Engineer: The target is a bacterial beta-hydroxyacyl-ACP dehydratase, and the binder is an 89-residue minibinder.

Target sequence: MFINKEQIMQFLPHRDPFLFLDSIDSVSKEGVELHPGDVADNKETVGVEIQASFYVREDLEILKGHFPGNPILPGVVQVEMMAQASCFVIPVRLLKPFEIDLKVAFMGIQSTKFRKPITPGMKLKIHCICRKCRGEFNKPIMSYDCKIWHEDKVMSEATIYATVNY

Starting design: GESFLGYDINKLKTYSEAFKFFEKAEEKIFERMQEKNDLIEKVLDSEDDDDDKDEREYLYKFAEEIQKNYAEVFSVLQRQYQLYKEENQ

How does the starting design sit?

Analyst: All structures and binding outcomes here are computed predictions, not measurements. The binder lays two helices across the target. Along helix 1, Tyr15 and Phe19 lie by the target's Glu61 and Ile62, Phe30 and Met33 reach the target strand around Gly108, and Leu44 sits among the target's Lys132, Ile141, Met142 and Tyr161. Acidic binder residues near the turn pair with the target's Lys132 and Arg134. Helix 2 runs back over the target's Ile141 and Met107 toward its Phe18 and Lys64.

Engineer: With that as the working design, estimate whether the binder edit R56G improves, impairs or maintains binding.

Analyst: It likely impairs binding, so the working design stands. Arg56 in helix 2 rests against the target's Ile141, close to the like-charged Arg134. Glycine makes no lasting contact, and the binder's Val43 and Asp52 lose their bonds to that target arginine. Glycine's flexibility may loosen this part of the helix.

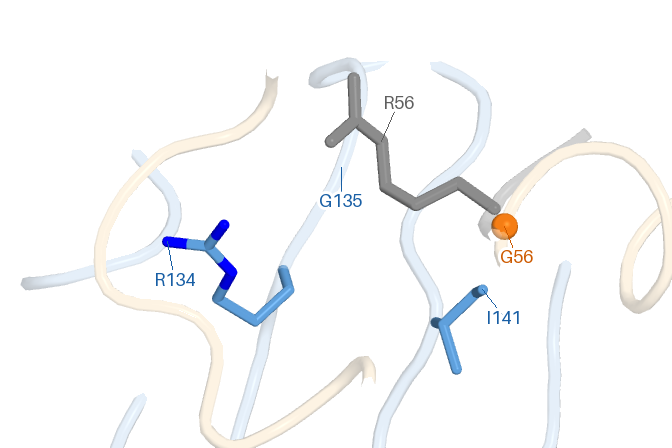
R56G, with the old side chain in gray, the new residue in orange, and the target's Arg134, Gly135 and Ile141 in blue. Dashes in these pictures mark polar contacts in a single prediction; some don't hold up in repeat predictions, and the text doesn't count them.

Engineer: How would you characterise the impact of Q34V on the bound state?

Analyst: It is predicted to be essentially unaltered. Glutamine and valine alike only graze the target's Ile109 from helix 1, so there seems little to gain or lose. Gln34 stays.

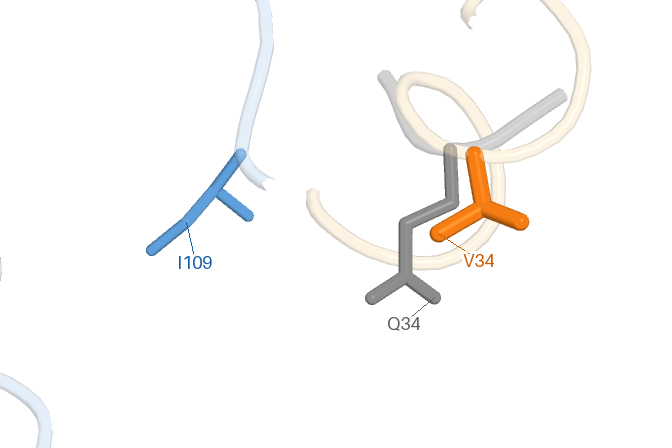
Q34V beside the target's Ile109.

Engineer: Is the N37T design a stronger binder than the working design, or a weaker one?

Analyst: Neither; it is expected to bind about equally. Asn37 in helix 1 hydrogen-bonds to the backbone of the target's Ile109. Threonine gives that up and merely brushes the target's Gln110 and Tyr161, which suggests the bond is dispensable. The edit is not kept.

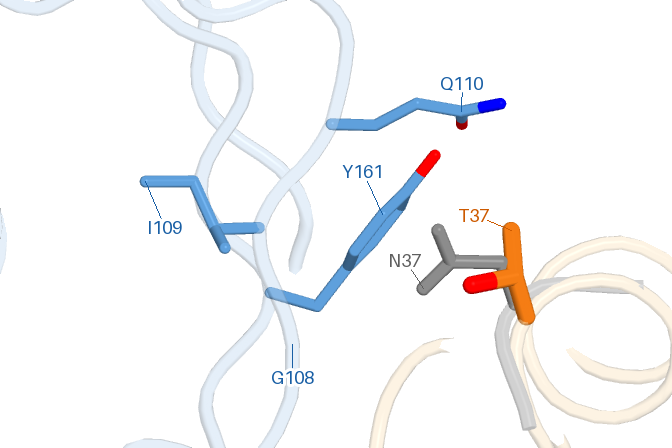
N37T with the target's Gly108, Ile109, Gln110 and Tyr161.

Engineer: Does the F74L design bind more or less avidly?

Analyst: About as avidly, by prediction. Leucine preserves the contact that Phe74 makes from helix 2 with the target's Phe18, so a smaller hydrophobic side chain appears sufficient. Phe74 remains.

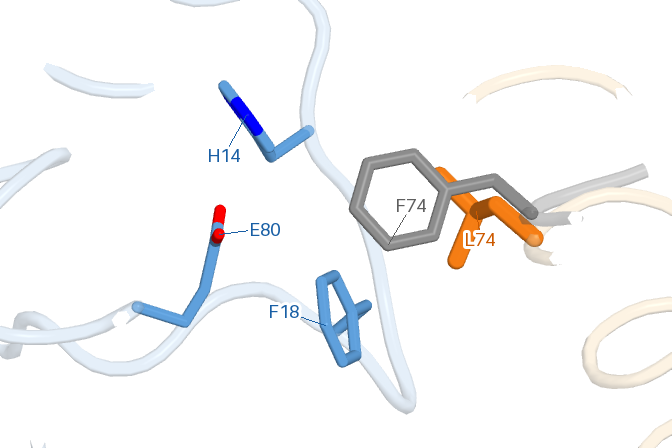
F74L near the target's His14, Phe18 and Glu80.

Engineer: Does Y60F improve, impair or maintain binding?

Analyst: It likely maintains it. Without its hydroxyl, this helix 2 residue loses a hydrogen bond to the backbone of the target's Lys139. The ring still lies against the target's Lys139 and Ile141 and also meets Thr163, which may compensate. Tyr60 stays.

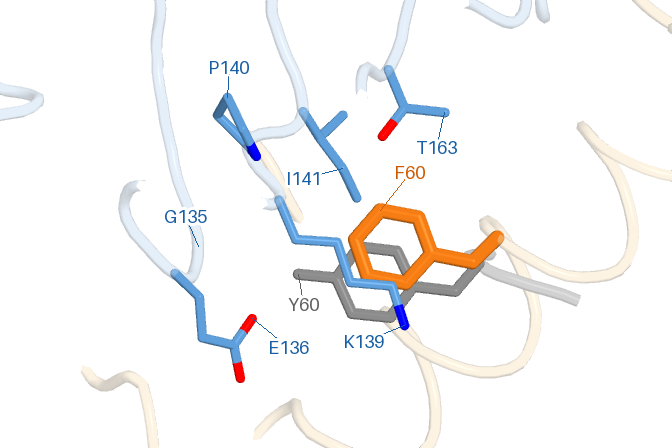
Y60F with the target's Lys139, Ile141 and Thr163.

Engineer: What does Y84W do to the bound state?

Analyst: Its computed stability is about the same. Tyr84, late in helix 2, hydrogen-bonds to the target's Lys64, whereas tryptophan leans against that lysine, apparently an even trade. The edit is set aside.

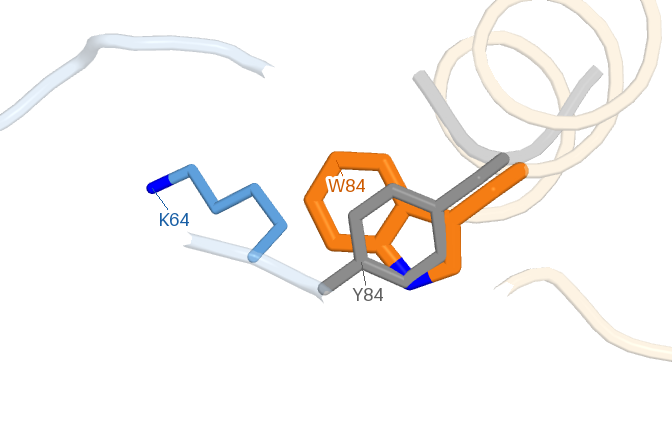
Y84W beside the target's Lys64, with the old binder laid onto the new pose.

Engineer: Which better describes the E41T design, stronger or weaker?

Analyst: Neither; predicted binding is comparable. From helix 1, Glu41 forms a salt bridge with the target's Lys132 and a hydrogen bond with its Tyr161. Threonine retains only packing against that tyrosine, so those polar links seem to add little. Glu41 remains.

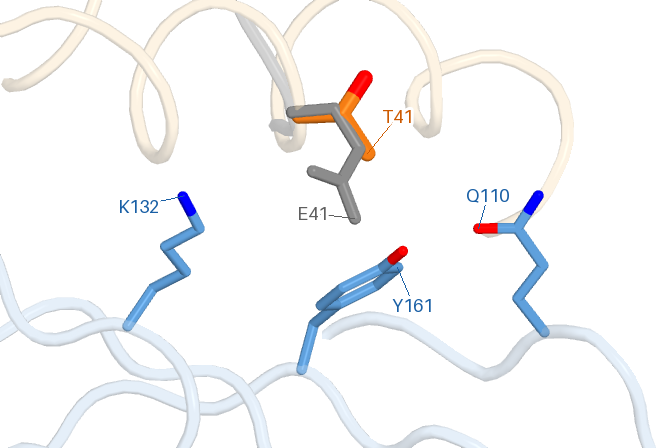
E41T with the target's Gln110, Lys132 and Tyr161.

Engineer: Is binding more or less avid with D52E?

Analyst: It is modelled as about equally avid. The salt bridge from Asp52, early in helix 2, to the target's Arg134 disappears, and glutamate finds no stable partner. The binder's Arg56 also no longer sits close to that arginine, so reduced repulsion may offset the loss. Asp52 stays.

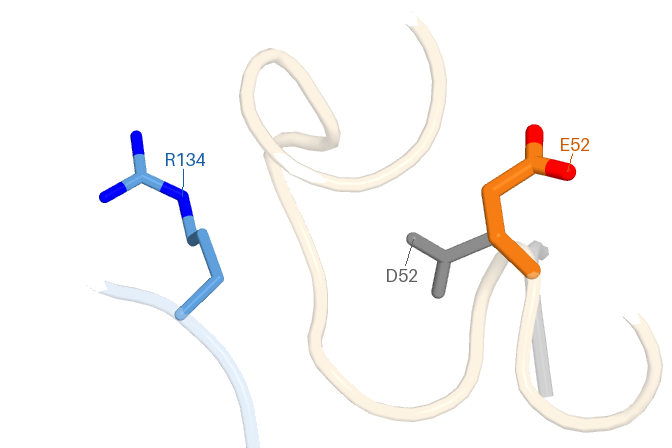
D52E near the target's Arg134.

Engineer: Estimate the effect of L44E on binding.

Analyst: It likely impairs binding, and Leu44 is retained. At the end of helix 1, glutamate still touches the target's Lys132 and Tyr161 but loses leucine's contacts with Ile141 and Met142. The binder's Glu41 also loses its salt bridge. This partly hydrophobic site probably accommodates a carboxylate poorly, even with a lysine nearby.

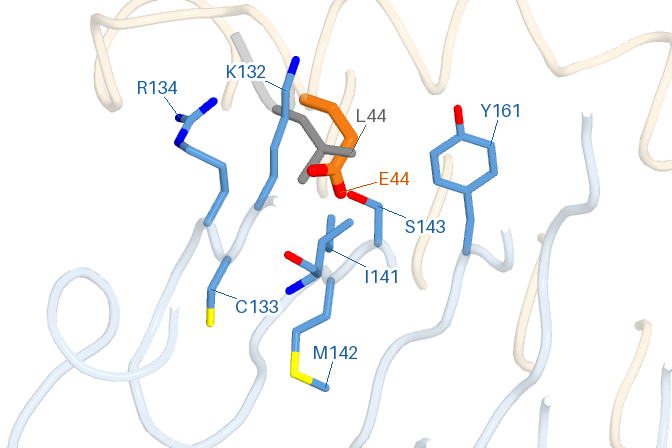
L44E among the target's Lys132, Ile141, Met142 and Tyr161.

Engineer: How would you characterise the impact of L77Q?

Analyst: The bound state is predicted to be greatly stabilised, and this becomes the working design. Leu77 in helix 2 lies against the target's Phe18. Glutamine instead meets the target's Ile62 and hydrogen-bonds to its backbone, which a leucine side chain cannot do.

Helix 1 adjusts too: Tyr15 reaches the target's Pro68, Phe19 moves from the target's Ile62 to Phe67, and Met33 gains a backbone-to-backbone hydrogen bond with the target's Ile109. The amide plausibly helps seat the whole binder differently.

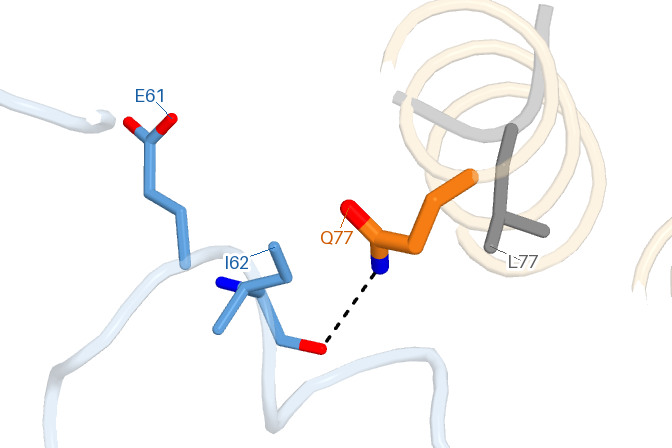
L77Q with the target's Glu61 and Ile62, with the old binder laid onto the new pose.

Engineer: With Gln77 in place, does Y60A give a stronger or weaker binder?

Analyst: Neither, according to the prediction. Tyr60 here bonds to the backbone of the target's Lys139 and covers its Lys139, Ile141 and Thr163. Alanine only skims the target's Met107 and Lys139, while the binder's Ala63 gains contact with the target's Ala105. Even the ring appears optional, though the working design keeps it.

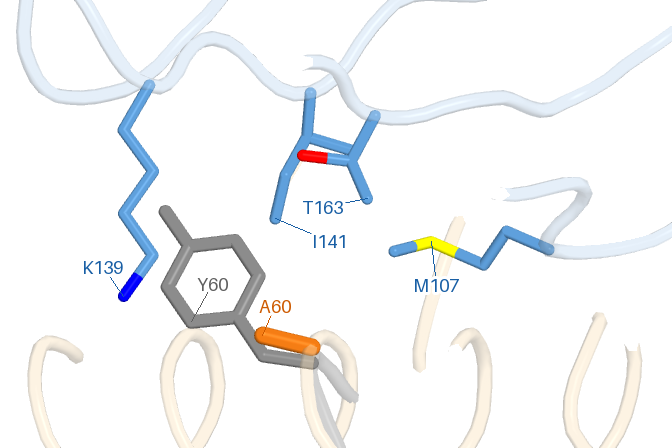
Y60A with the target's Met107, Lys139, Ile141 and Thr163.

Engineer: Does the R56A design bind more or less avidly?

Analyst: It is expected to bind about as avidly, so Arg56 stays. Alanine scarcely reaches the target's Ile141 but removes the positive charge beside its Arg134, and the binder's Asp49 gains a hydrogen bond to the backbone of the target's Gly135. Since alanine favors helices, glycine's cost may have come from flexibility, although the two edits are made on different working designs.

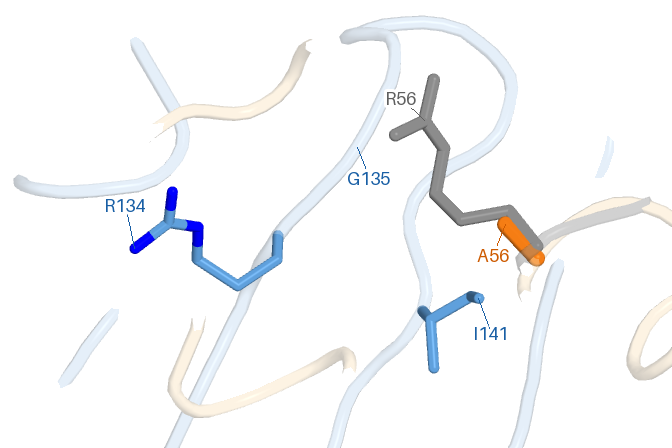
R56A near the target's Arg134, Gly135 and Ile141.

Engineer: Would N37K improve, impair or maintain binding?

Analyst: It likely maintains it. Lysine lies against the target's Gln110, giving up asparagine's hydrogen bond to the target's Ile109 and its contact with Tyr161. As with threonine, losing that bond has no clear predicted cost. Asn37 remains.

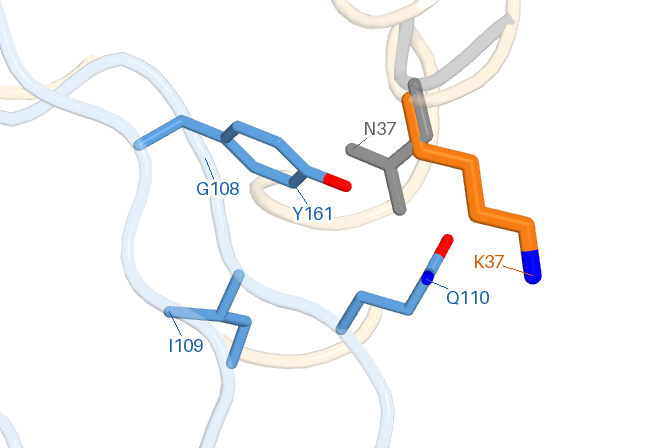
N37K with the target's Gly108, Ile109, Gln110 and Tyr161.

Engineer: How does Y81S affect the bound state?

Analyst: It is predicted to be stabilised, and Y81S joins L77Q in the working design. Before the edit, Tyr81 in helix 2 rests on the target's Lys64. Serine keeps that contact and hydrogen-bonds to the backbone of the target's Glu61 and Lys64, while the binder's Lys85 gains a salt bridge with that glutamate. The binder's Gln80 loses its bond to the backbone of the target's Gly65. A short side chain seems to put the hydroxyl at a better distance from the target's backbone.

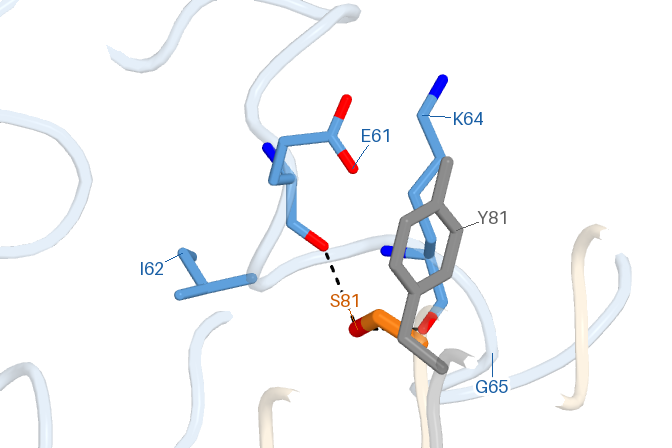
Y81S with the target's Glu61, Ile62, Lys64 and Gly65.

Engineer: Is the Q78M design stronger or weaker than that working design?

Analyst: Neither; modelled binding is similar. Gln78 in helix 2 touches the target's Phe18, and methionine extends this to Pro17 and Glu61. However, the binder's Lys85 now sits near the like charge of the target's Lys64, perhaps cancelling any benefit. Gln78 stays.

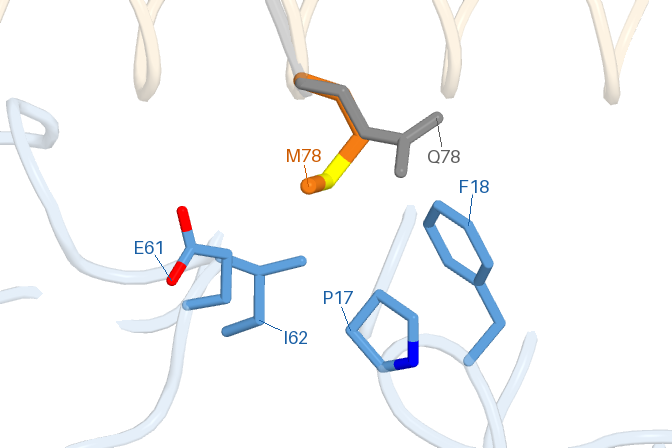
Q78M with the target's Pro17, Phe18, Glu61 and Ile62.

Engineer: Does I29L make binding more or less avid?

Analyst: It is computed to be about equally avid. Either isomer only grazes the target's Val76 from helix 1. Elsewhere, the binder's Tyr70 gains a hydrogen bond to the backbone of the target's Glu80, while its Gln67 loses one to the target's Phe106. Ile29 remains.

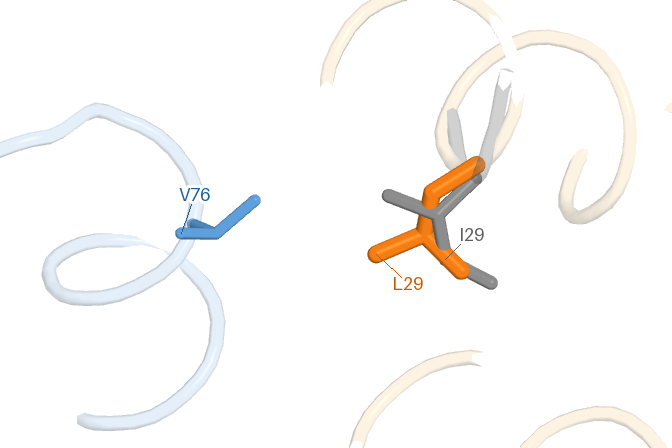
I29L beside the target's Val76.

Engineer: Estimate whether E41A improves, impairs or maintains binding.

Analyst: It likely maintains binding. Alanine gives up glutamate's links to the target's Lys132 and Tyr161, including the packing that threonine preserved. Salt bridges near solvent often yield little net benefit, which could explain both results. The edit is not carried forward.

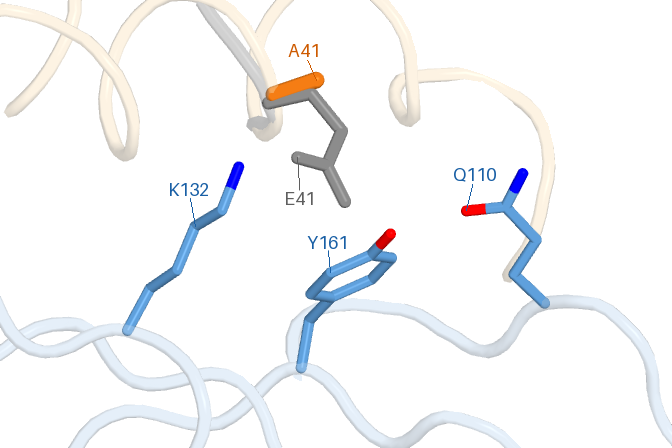
E41A with the target's Gln110, Lys132 and Tyr161.

Engineer: What is the impact of Q34R on the bound state?

Analyst: It is predicted to be much the same. Gln34 now rests against the target's Ile109, and arginine does likewise without finding a charged partner. Together with valine, this suggests a tolerant position. Gln34 stays.

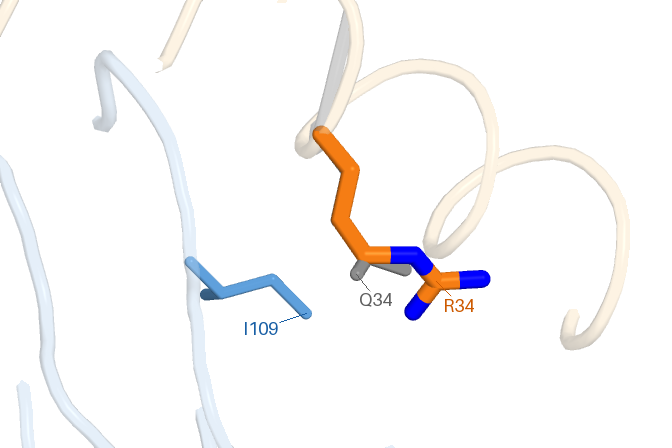
Q34R beside the target's Ile109.

Engineer: Which design is best overall?

Analyst: The one carrying L77Q and Y81S. It is predicted to bind far better than the starting design, and its interface is modelled with confidence.

Final design: GESFLGYDINKLKTYSEAFKFFEKAEEKIFERMQEKNDLIEKVLDSEDDDDDKDEREYLYKFAEEIQKNYAEVFSVQQRQSQLYKEENQ

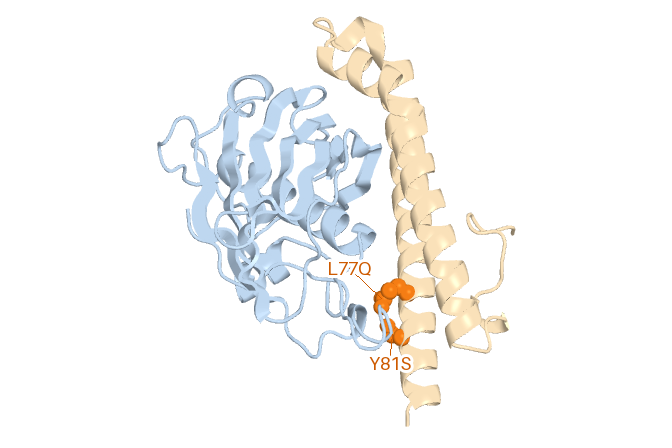
The whole final complex, with the target in pale blue, the binder in pale orange, and the side chains from L77Q and Y81S as orange spheres.

Engineer: What does this target want from a binder?

Analyst: The predictions favor polar side chains that reach the target's backbone from Glu61 to Lys64: glutamine at binder position 77 and a small serine at 81. At the other end, they favor hydrophobic leucine at 44, against the target's Ile141 and Met142.

Between those sites, the binder's Phe22, Phe30, Tyr70 and Phe74 gather around the target's Val76, while its Met33, Ile40, Leu59 and Ala63 cover the target strand from Phe106 to Ile109. Of these, only position 74 is varied, so the case for hydrophobic side chains there rests mainly on modelled contacts.

Binder positions 29, 34, 37, 41, 52, 60, 74, 78 and 84 tolerate the individual edits tried, even where a hydrogen bond or salt bridge is lost. The predictions argue against an acidic side chain at 44 and against glycine in the helix at 56, where alanine is tolerated.